The target was a putative PIN-family toxin component of a toxin-antitoxin system from Bacteroides.

Target sequence: MRGARKKRVIVDTNCWISFLIGRKLSSLVSLLSDDRIDLVLCDELLEEIREVTQRPKFARYFPLEEVESLLSFLRLKGILFEPSQDIHICRDEEDDYLLALAVEAKAHYLVTGDKDLLVIKKITSCRIVDVKTFEEEMKI

Starting nanobody, numbered sequentially: DVQLVESGGGLVQPGGSLRLSCAASESISSDDVMAWYRQGPGEQRELVAVINNDDRTVYADSVKGRFTISRDNAKNMVYLLMSNLRPEDTAVYYCNRLARSPWGQGTQVTVSS

Predicted complex (target, then binder):
């Protein structure tokens, strides 16, 4: 247990929202209590989670105070990348920030349900997988 | 729907210990991730510790190694054992389900020499 086996993991906004609606917070805590996992965050991701949960179709499920509590939990365990430099810029697509984050952080996993991301399968050494595949590979 | 009542706070000297308790009105079930938060004067409420139904725990770095969250499902209780307390641990402590409201009244912890 020398910490050399930690995996850097990005979880996209829709996966966070699915956990909240499905009330799978217990599984999330199990995942984040795992010392083999470093959760990778950036301000854009956290703001997207806040913004999406406050859209009219979701707002009745996500009181703002509860969303802020979740974001605090994420900041508690996450490694925040603050790309103040344009080292690796995304192309034009707004969702490309996750791909840029994966490259910048040298992430091992990008966990997503987005079919457009899943079809890529891998960027650099970062595997793009769904939650089920991620849990199976980490033996969670 | 679930009512939570915090207790066990008080005045303690630096280096001291306290055990906070949280009584839940319903069984602490597999649907609940339980958490302790704290709020210092003029500060935002911050997450301190969480525990899930498999007793997996996550702690804020500022309290790791000093605080222990636990639960007793038979008694519908959640606990926070606080050791080696410091003045910066002074706050109102709240128990809640993670990412859920409403909040209880909390219990005051004051660490002062």
């Amino acid at each position: 247990m020398r910490g050399a086996r930690k995996k850097r993991v990005i979880v996209d906004t829709n996966c966070w929202i699915s956990f909240l609606i499905g009330r799978k917070l217990s599984s999330l805590v199990s995942l984040l209590s795992d010392d083999r996992i470093d959760l990778v965050l950036c301000d854009e991701l956290l703001e997207e989670i806040r913004e999406v949960t406050q859209r009219p179709k979701f707002a009745r499920y996500f009181p703002l105070e509860e969303v802020e509590s979740l974001l605090s939990f994420l900041r508690l365990k996450g490694i925040l990348f603050e790309p103040s430099q344009d080292i690796h810029i995304c192309r034009d697509e707004e969702d490309d920030y996750l791909l840029a984050l994966a490259v910048e952080a040298k992430a091992h996993y990008l966990v997503t349900g987005d079919k457009d991301l899943l079809v890529i399968k891998k960027i650099t050494s970062c595997r793009i997988v769904d939650v089920k595949t991620f849990e199976e590979e980490m033996k969670i | 729907d679930v009512q939570l009542v915090e207790s066990g706070g008080g005045l303690v000297q630096p280096g001291g210990s306290l055990r906070l308790s949280c009584a839940a009105s319903e069984s602490i079930s597999s649907d609940d991730v339980m958490a302790w938060y704290r709020q210092g004067p003029g500060e935002q409420r911050e997450l301190v510790a969480v525990i899930n139904n498999d007793d997996r725990t996550v702690y804020a770095d500022s309290v790791k190694g000093r605080f222990t969250i636990s639960r007793d499902n038979a008694k519908n209780m959640v606990y926070l054992l606080m050791s080696n307390l410091r003045p910066e641990d002074t706050a109102v402590y709240y128990c809640n389900r993670l990412a859920r409201s409403p909040w209880g009244q909390g219990t005051q912890v004051t660490v002062s020499s």

All structures and outcomes here were computed, so each verdict reflects a predicted interface rather than a measured affinity.

## Step 1: Ala99→Arg

Ala99, in the binder's CDR3, only grazed target Leu25, Glu66, Ser69 and Leu70. Swapping it for arginine was predicted to diminish binding, so the starting design remained the reference. Arg99 lay against target Leu20 and Phe62 and hydrogen-bonded to the Tyr61 backbone. However, the binder shifted and gave up contacts elsewhere, which may have outweighed these gains.

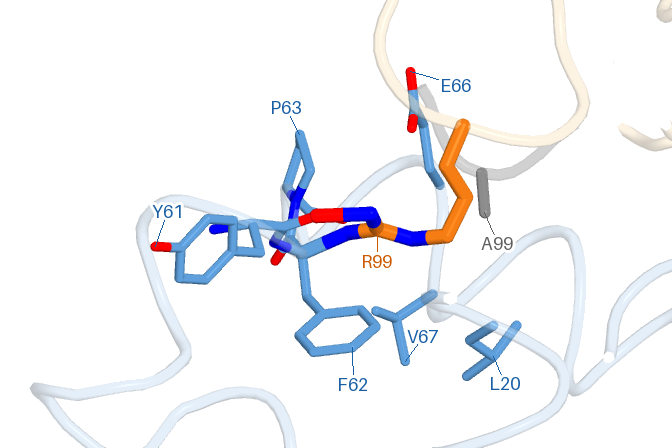
Ala99→Arg near target Leu20, Tyr61 and Phe62 (blue), with the old side chain (gray) overlaid on the pose of the new (orange). Here and below, any dashes link polar atoms that lie close in one sampled model; a bond that most other predictions lack is treated as absent in the text.

## Step 2: Ser30→Gly and Leu98→Val

The binder's Ser30 (CDR1) brushed target Ser26, and its Leu98 (CDR3) rested on target Phe73. Together, these swaps were predicted to be harmful and were dropped. Gly30 had no lasting contact, while Val98 only skimmed target Leu25. Lost hydrophobic packing was a plausible cause, although glycine's flexibility could also have contributed.

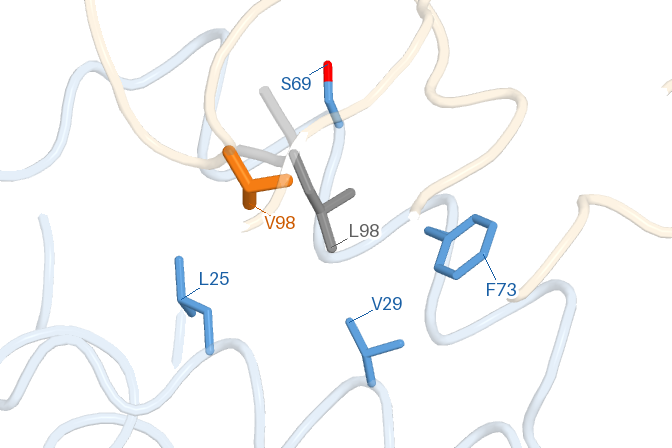
Leu98→Val with target Leu25, Val29, Ser69 and Phe73.

## Step 3: Val50→Leu

In CDR2, Val50 sat against target Val29 and Phe73. Leucine was predicted to boost binding and entered the reference. It met the same partners, perhaps filling the hydrophobic space between them better. Elsewhere, hydrogen bonds formed to target Ser33 and Lys77, while packing on Leu76 disappeared.

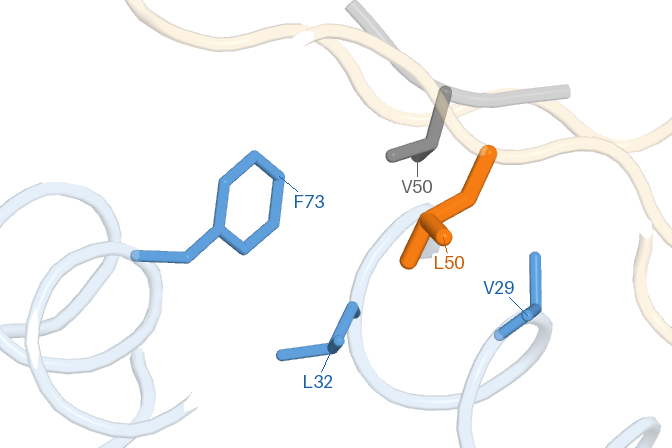
Val50→Leu beside target Val29, Leu32 and Phe73.

## Step 4: Leu50→Asn

The new Leu50, touching target Val29 and Phe73, next became asparagine. By the model, this variant was far less likely to bind, and leucine stayed. No reliable pose emerged. Asparagine is close to leucine in size but polar, and burying its amide against hydrophobic side chains was probably costly.

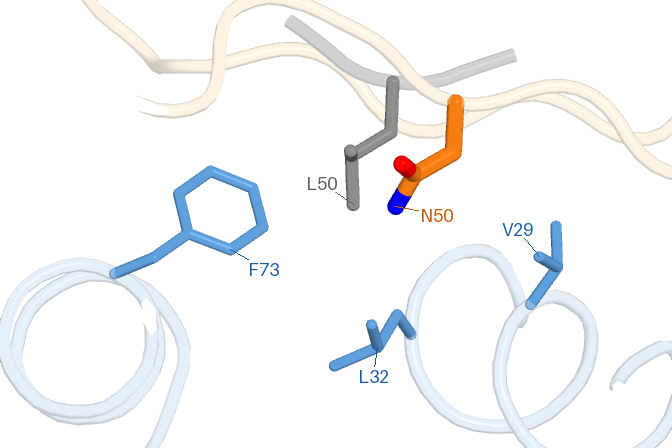
Leu50→Asn with target Val29, Leu32 and Phe73.

## Step 5: Tyr59→His and Arg100→Asn

Tyr59 (CDR2) hydrogen-bonded through its backbone to target Lys77, and Arg100 (CDR3) scarcely reached target Glu66. The pair was predicted to be helpful, and both swaps were carried forward. Contacts at these positions were unchanged, but the binder's Ala99 now settled against target Phe62. That may have helped, though neither swap could be credited alone.

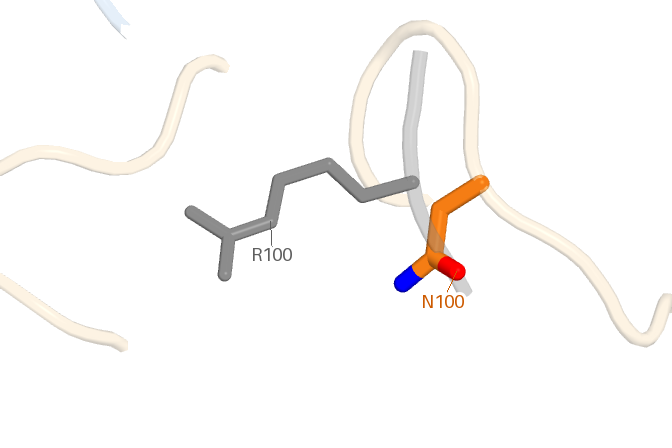
Arg100→Asn, with no target residue close enough to draw.

## Step 6: Leu50→Val, Leu98→Arg and Ala99→Ile

The binder's Leu50 contacted target Val29 and Phe73, while its Leu98 and Ala99 leaned on target Leu25 and Phe62, respectively. Predicted binding fell sharply with these swaps, and the reference stood. The model could not place the binder confidently. Valine reversed an earlier gain, arginine brought charge to a hydrophobic contact, and branched isoleucine may have fitted poorly, but their effects could not be separated.

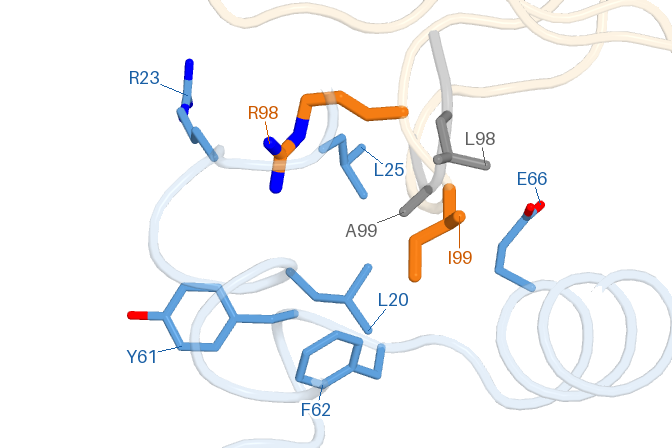
Ala99→Ile and Leu98→Arg with target Leu20, Arg23, Leu25 and Phe62.

## Step 7: Ala99→Phe

Ala99 offered only a methyl group to target Phe62. Phenylalanine made the design more likely to bind, by the model, and joined the reference. Phe99 nestled among target Leu20, Phe62, Glu66, Val67 and Leu70, and its backbone hydrogen-bonded to Glu66. The ring apparently filled a largely hydrophobic pocket for which alanine was too small and arginine too polar.

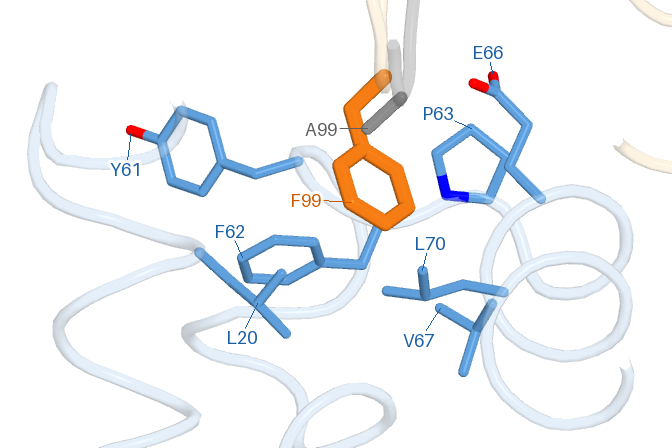
Ala99→Phe among target Leu20, Phe62, Glu66, Val67 and Leu70.

## Step 8: Asp31→Ile, Asp32→Glu and Asn52→His

Neither CDR1 aspartate engaged the target steadily. Asn52 (CDR2) hydrogen-bonded to target Ser26 and Ser30 and lay against Ser26 and Val29. The combination was predicted to boost binding and became the reference.

Ile31 stayed unengaged, but Glu32 reached target Leu25 and hydrogen-bonded to the Ser26 backbone. His52 kept the packing without the hydrogen bonds, and the binder's Arg56 took over bonding to both serines. This rearranged network may have supplied the gain, even though Leu50 lost its contact with target Val29.

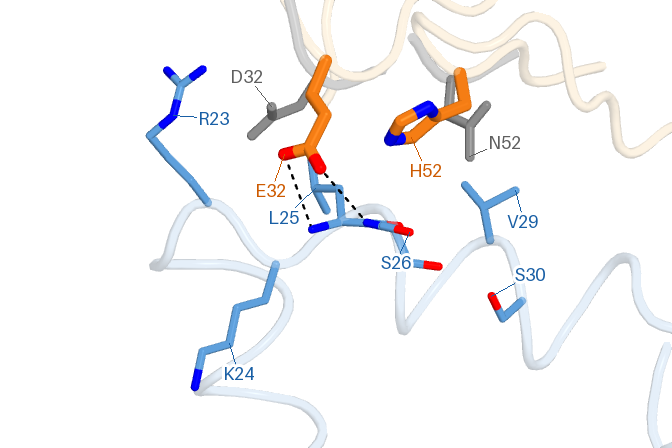
Asn52→His and Asp32→Glu near target Leu25, Ser26, Val29 and Ser30.

## Step 9: Leu98→Tyr

By now, the binder's Leu98 made only glancing contact with target Leu25 and Leu28. Tyrosine was predicted to be very harmful and was not kept. It pressed against target Leu28, and a backbone hydrogen bond to target Ser69 passed from the binder's Arg45 to Leu47. The bulkier, more polar side chain may have strained the fit, but the contacts did not explain so large a loss.

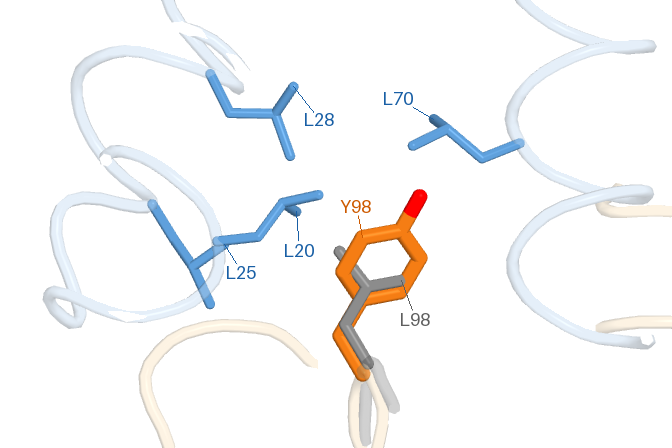
Leu98→Tyr with target Leu20, Leu25, Leu28 and Leu70.

## Step 10: Arg56→His, Val58→Ile and Asn100→Ser

In CDR2, Arg56 bonded to target Ser26 and Ser30 and lay along Val29, while Val58 covered target Leu32, Ser33 and Phe73. Asn100 had come to touch target Tyr61 and hydrogen-bond to Glu66 and the Arg60 backbone. The model rated the triple swap much less likely to bind, and it was discarded.

Ile58 added contacts with target Val29 and Lys77, but His56 and Ser100 hardly reached the target. Their lost hydrogen bonds probably outweighed the extra packing.

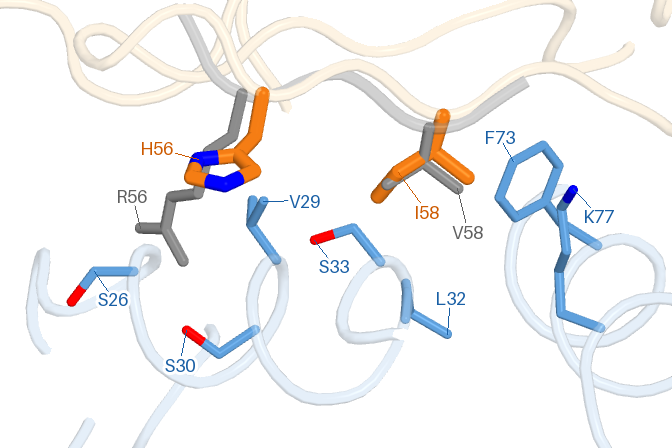
Val58→Ile and Arg56→His near target Ser26, Val29, Ser30 and Phe73.

## Step 11: Glu32→Asp, His52→Asn and Asn100→Phe

The binder's Glu32 and His52 together engaged target Leu25, Ser26 and Val29, and its Asn100 met target Arg60, Tyr61 and Glu66. These swaps were predicted to diminish binding, leaving the reference unchanged. Asp32 preserved glutamate's contacts, and Asn52 recovered its hydrogen bonds as Arg56 lost some of its own contacts. Phe100 retained only the backbone bond to target Glu66, so losing asparagine's side-chain contacts was one possible cause.

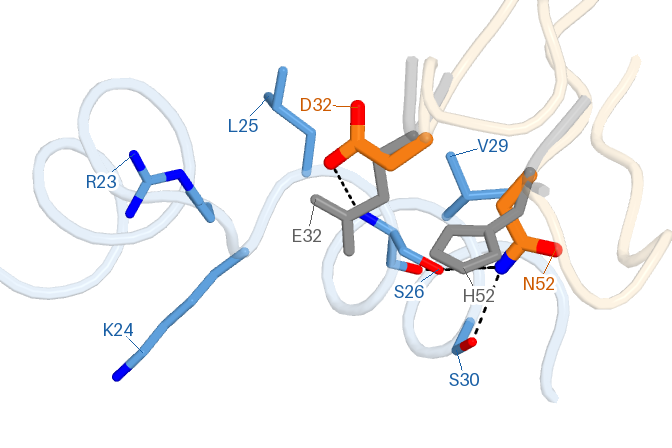
His52→Asn and Glu32→Asp with target Leu25, Ser26, Val29 and Ser30.

## Step 12: Glu32→Asp and His59→Tyr

Glu32 touched target Leu25 and bonded to the Ser26 backbone, while the backbone of the binder's His59 bonded to target Lys77. Reverting both was predicted to be harmless but no advance, so the reference was retained. Asp32 bonded to the target's Leu25 backbone instead, and Tyr59 kept the existing bond. Either acid seemed adequate at 32, and a backbone contact at 59 presumably depended little on the side chain.

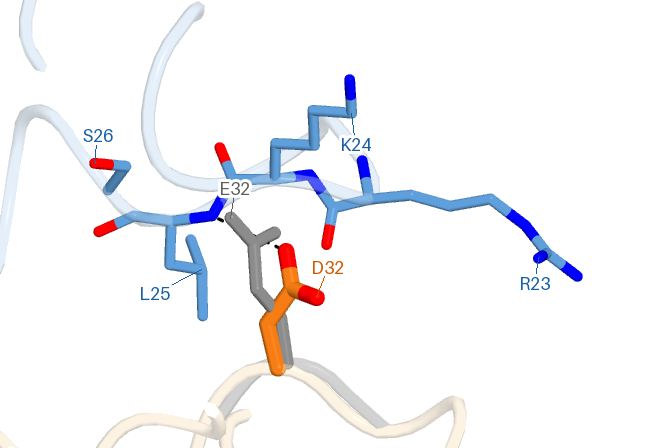
Glu32→Asp beside target Arg23, Lys24, Leu25 and Ser26.

## Step 13: Val58→Leu

The binder's Val58 rested on target Leu32, Ser33 and Phe73. With leucine there, modelled binding weakened, and valine was kept. Leu58 had the same partners, so its contacts offered no clear explanation. Elsewhere, the binder's Arg97 approached target Arg23, possibly adding repulsion.

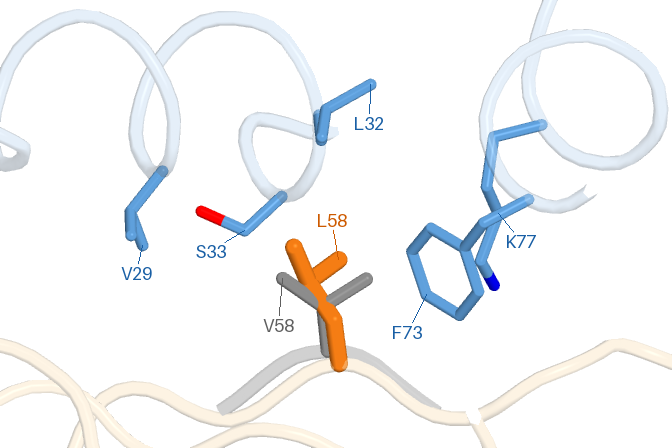
Val58→Leu with target Leu32, Ser33 and Phe73.

## Step 14: Ser30→Asp, His52→Arg and Phe99→Arg

The binder's Ser30 had no stable partner, His52 lay against target Ser26 and Val29, and Phe99 occupied the hydrophobic pocket. A large predicted loss of binding ruled this combination out. Asp30 remained unengaged, and Arg52 gained hydrogen bonds to target Ser26 and Ser30. Arg99 touched target Leu25 and bonded to the Leu20 and Ile21 backbones. Losing the ring's packing was the likeliest cause, though it was not isolated here.

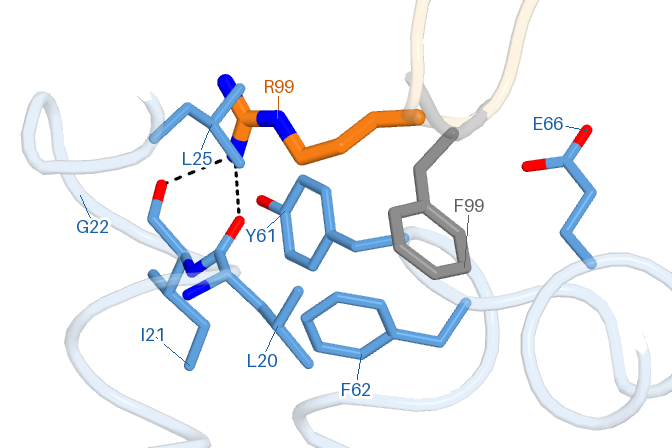
Phe99→Arg near target Leu20, Ile21, Leu25 and Phe62.

## Step 15: Glu32→Leu and Leu98→Ser

Glu32 met target Leu25 and the Ser26 backbone, while the binder's Leu98 brushed target Leu25 and Leu28. The pair was predicted to diminish binding greatly and was set aside. No trustworthy pose was obtained. Leucine's side chain could not replace glutamate's hydrogen bond, and serine offered little hydrophobic surface, so either swap could have been responsible.

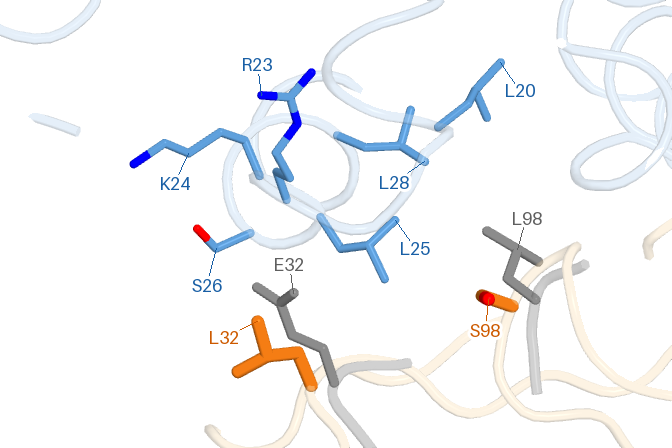
Glu32→Leu and Leu98→Ser with target Leu25, Ser26 and Leu28.

## Step 16: Ser30→Lys

Ser30 in CDR1 lacked any persistent target contact. Lysine was predicted to be roughly neutral, and the reference kept serine. Lys30 found no partner either, suggesting that this position lay outside the interface.

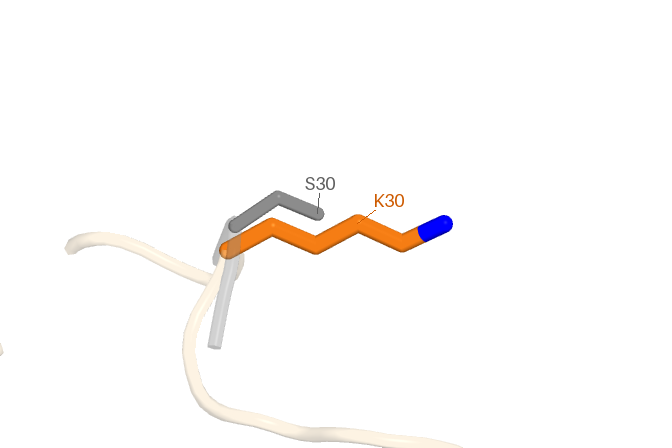
Ser30→Lys, with no target residue near enough to show.

## What the predictions favored

The best design was the reference from step 8, which the model rated far more likely to bind than the start, with a confidently predicted interface. It carried Asp31→Ile, Asp32→Glu, Val50→Leu, Asn52→His, Tyr59→His, Ala99→Phe and Arg100→Asn.

Final sequence: DVQLVESGGGLVQPGGSLRLSCAASESISSIEVMAWYRQGPGEQRELVALIHNDDRTVHADSVKGRFTISRDNAKNMVYLLMSNLRPEDTAVYYCNRLFNSPWGQGTQVTVSS

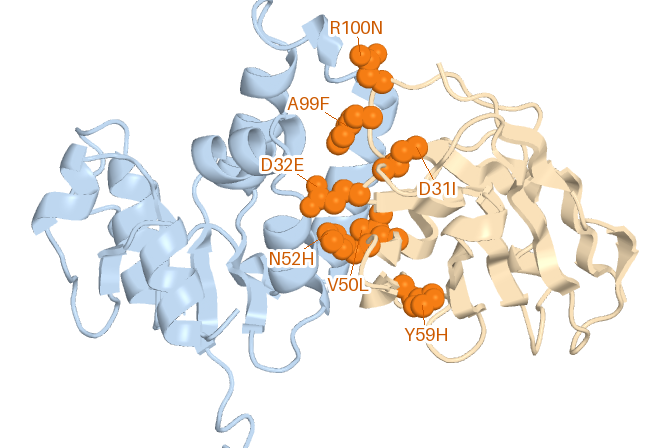
The final complex, with the target pale blue, the binder pale orange and the changed side chains as orange spheres.

In CDR3, the predictions favored an aromatic ring at 99, filling the target pocket around Leu20, Phe62 and Leu70, beside a hydrogen-bonding Asn100. Along target Leu25 to Ser30, they favored a combination of an acid at binder position 32, His52 for packing and Arg56 for hydrogen bonds. Compact Val58 suited the target patch around Leu32 and Phe73. Leucine was the preferred residue tried at 50, although its direct contacts later faded. Framework Arg45 and Asp61 added salt bridges to target Glu65 and Lys77, respectively.

The predictions argued against asparagine at binder position 50, leucine at 58, arginine at 99 and replacing Leu98, since every variant that did so fared worse. Overall, they favored well-fitted hydrophobic side chains flanked by hydrogen bonds, and extra polar contacts did not make up for an emptied pocket.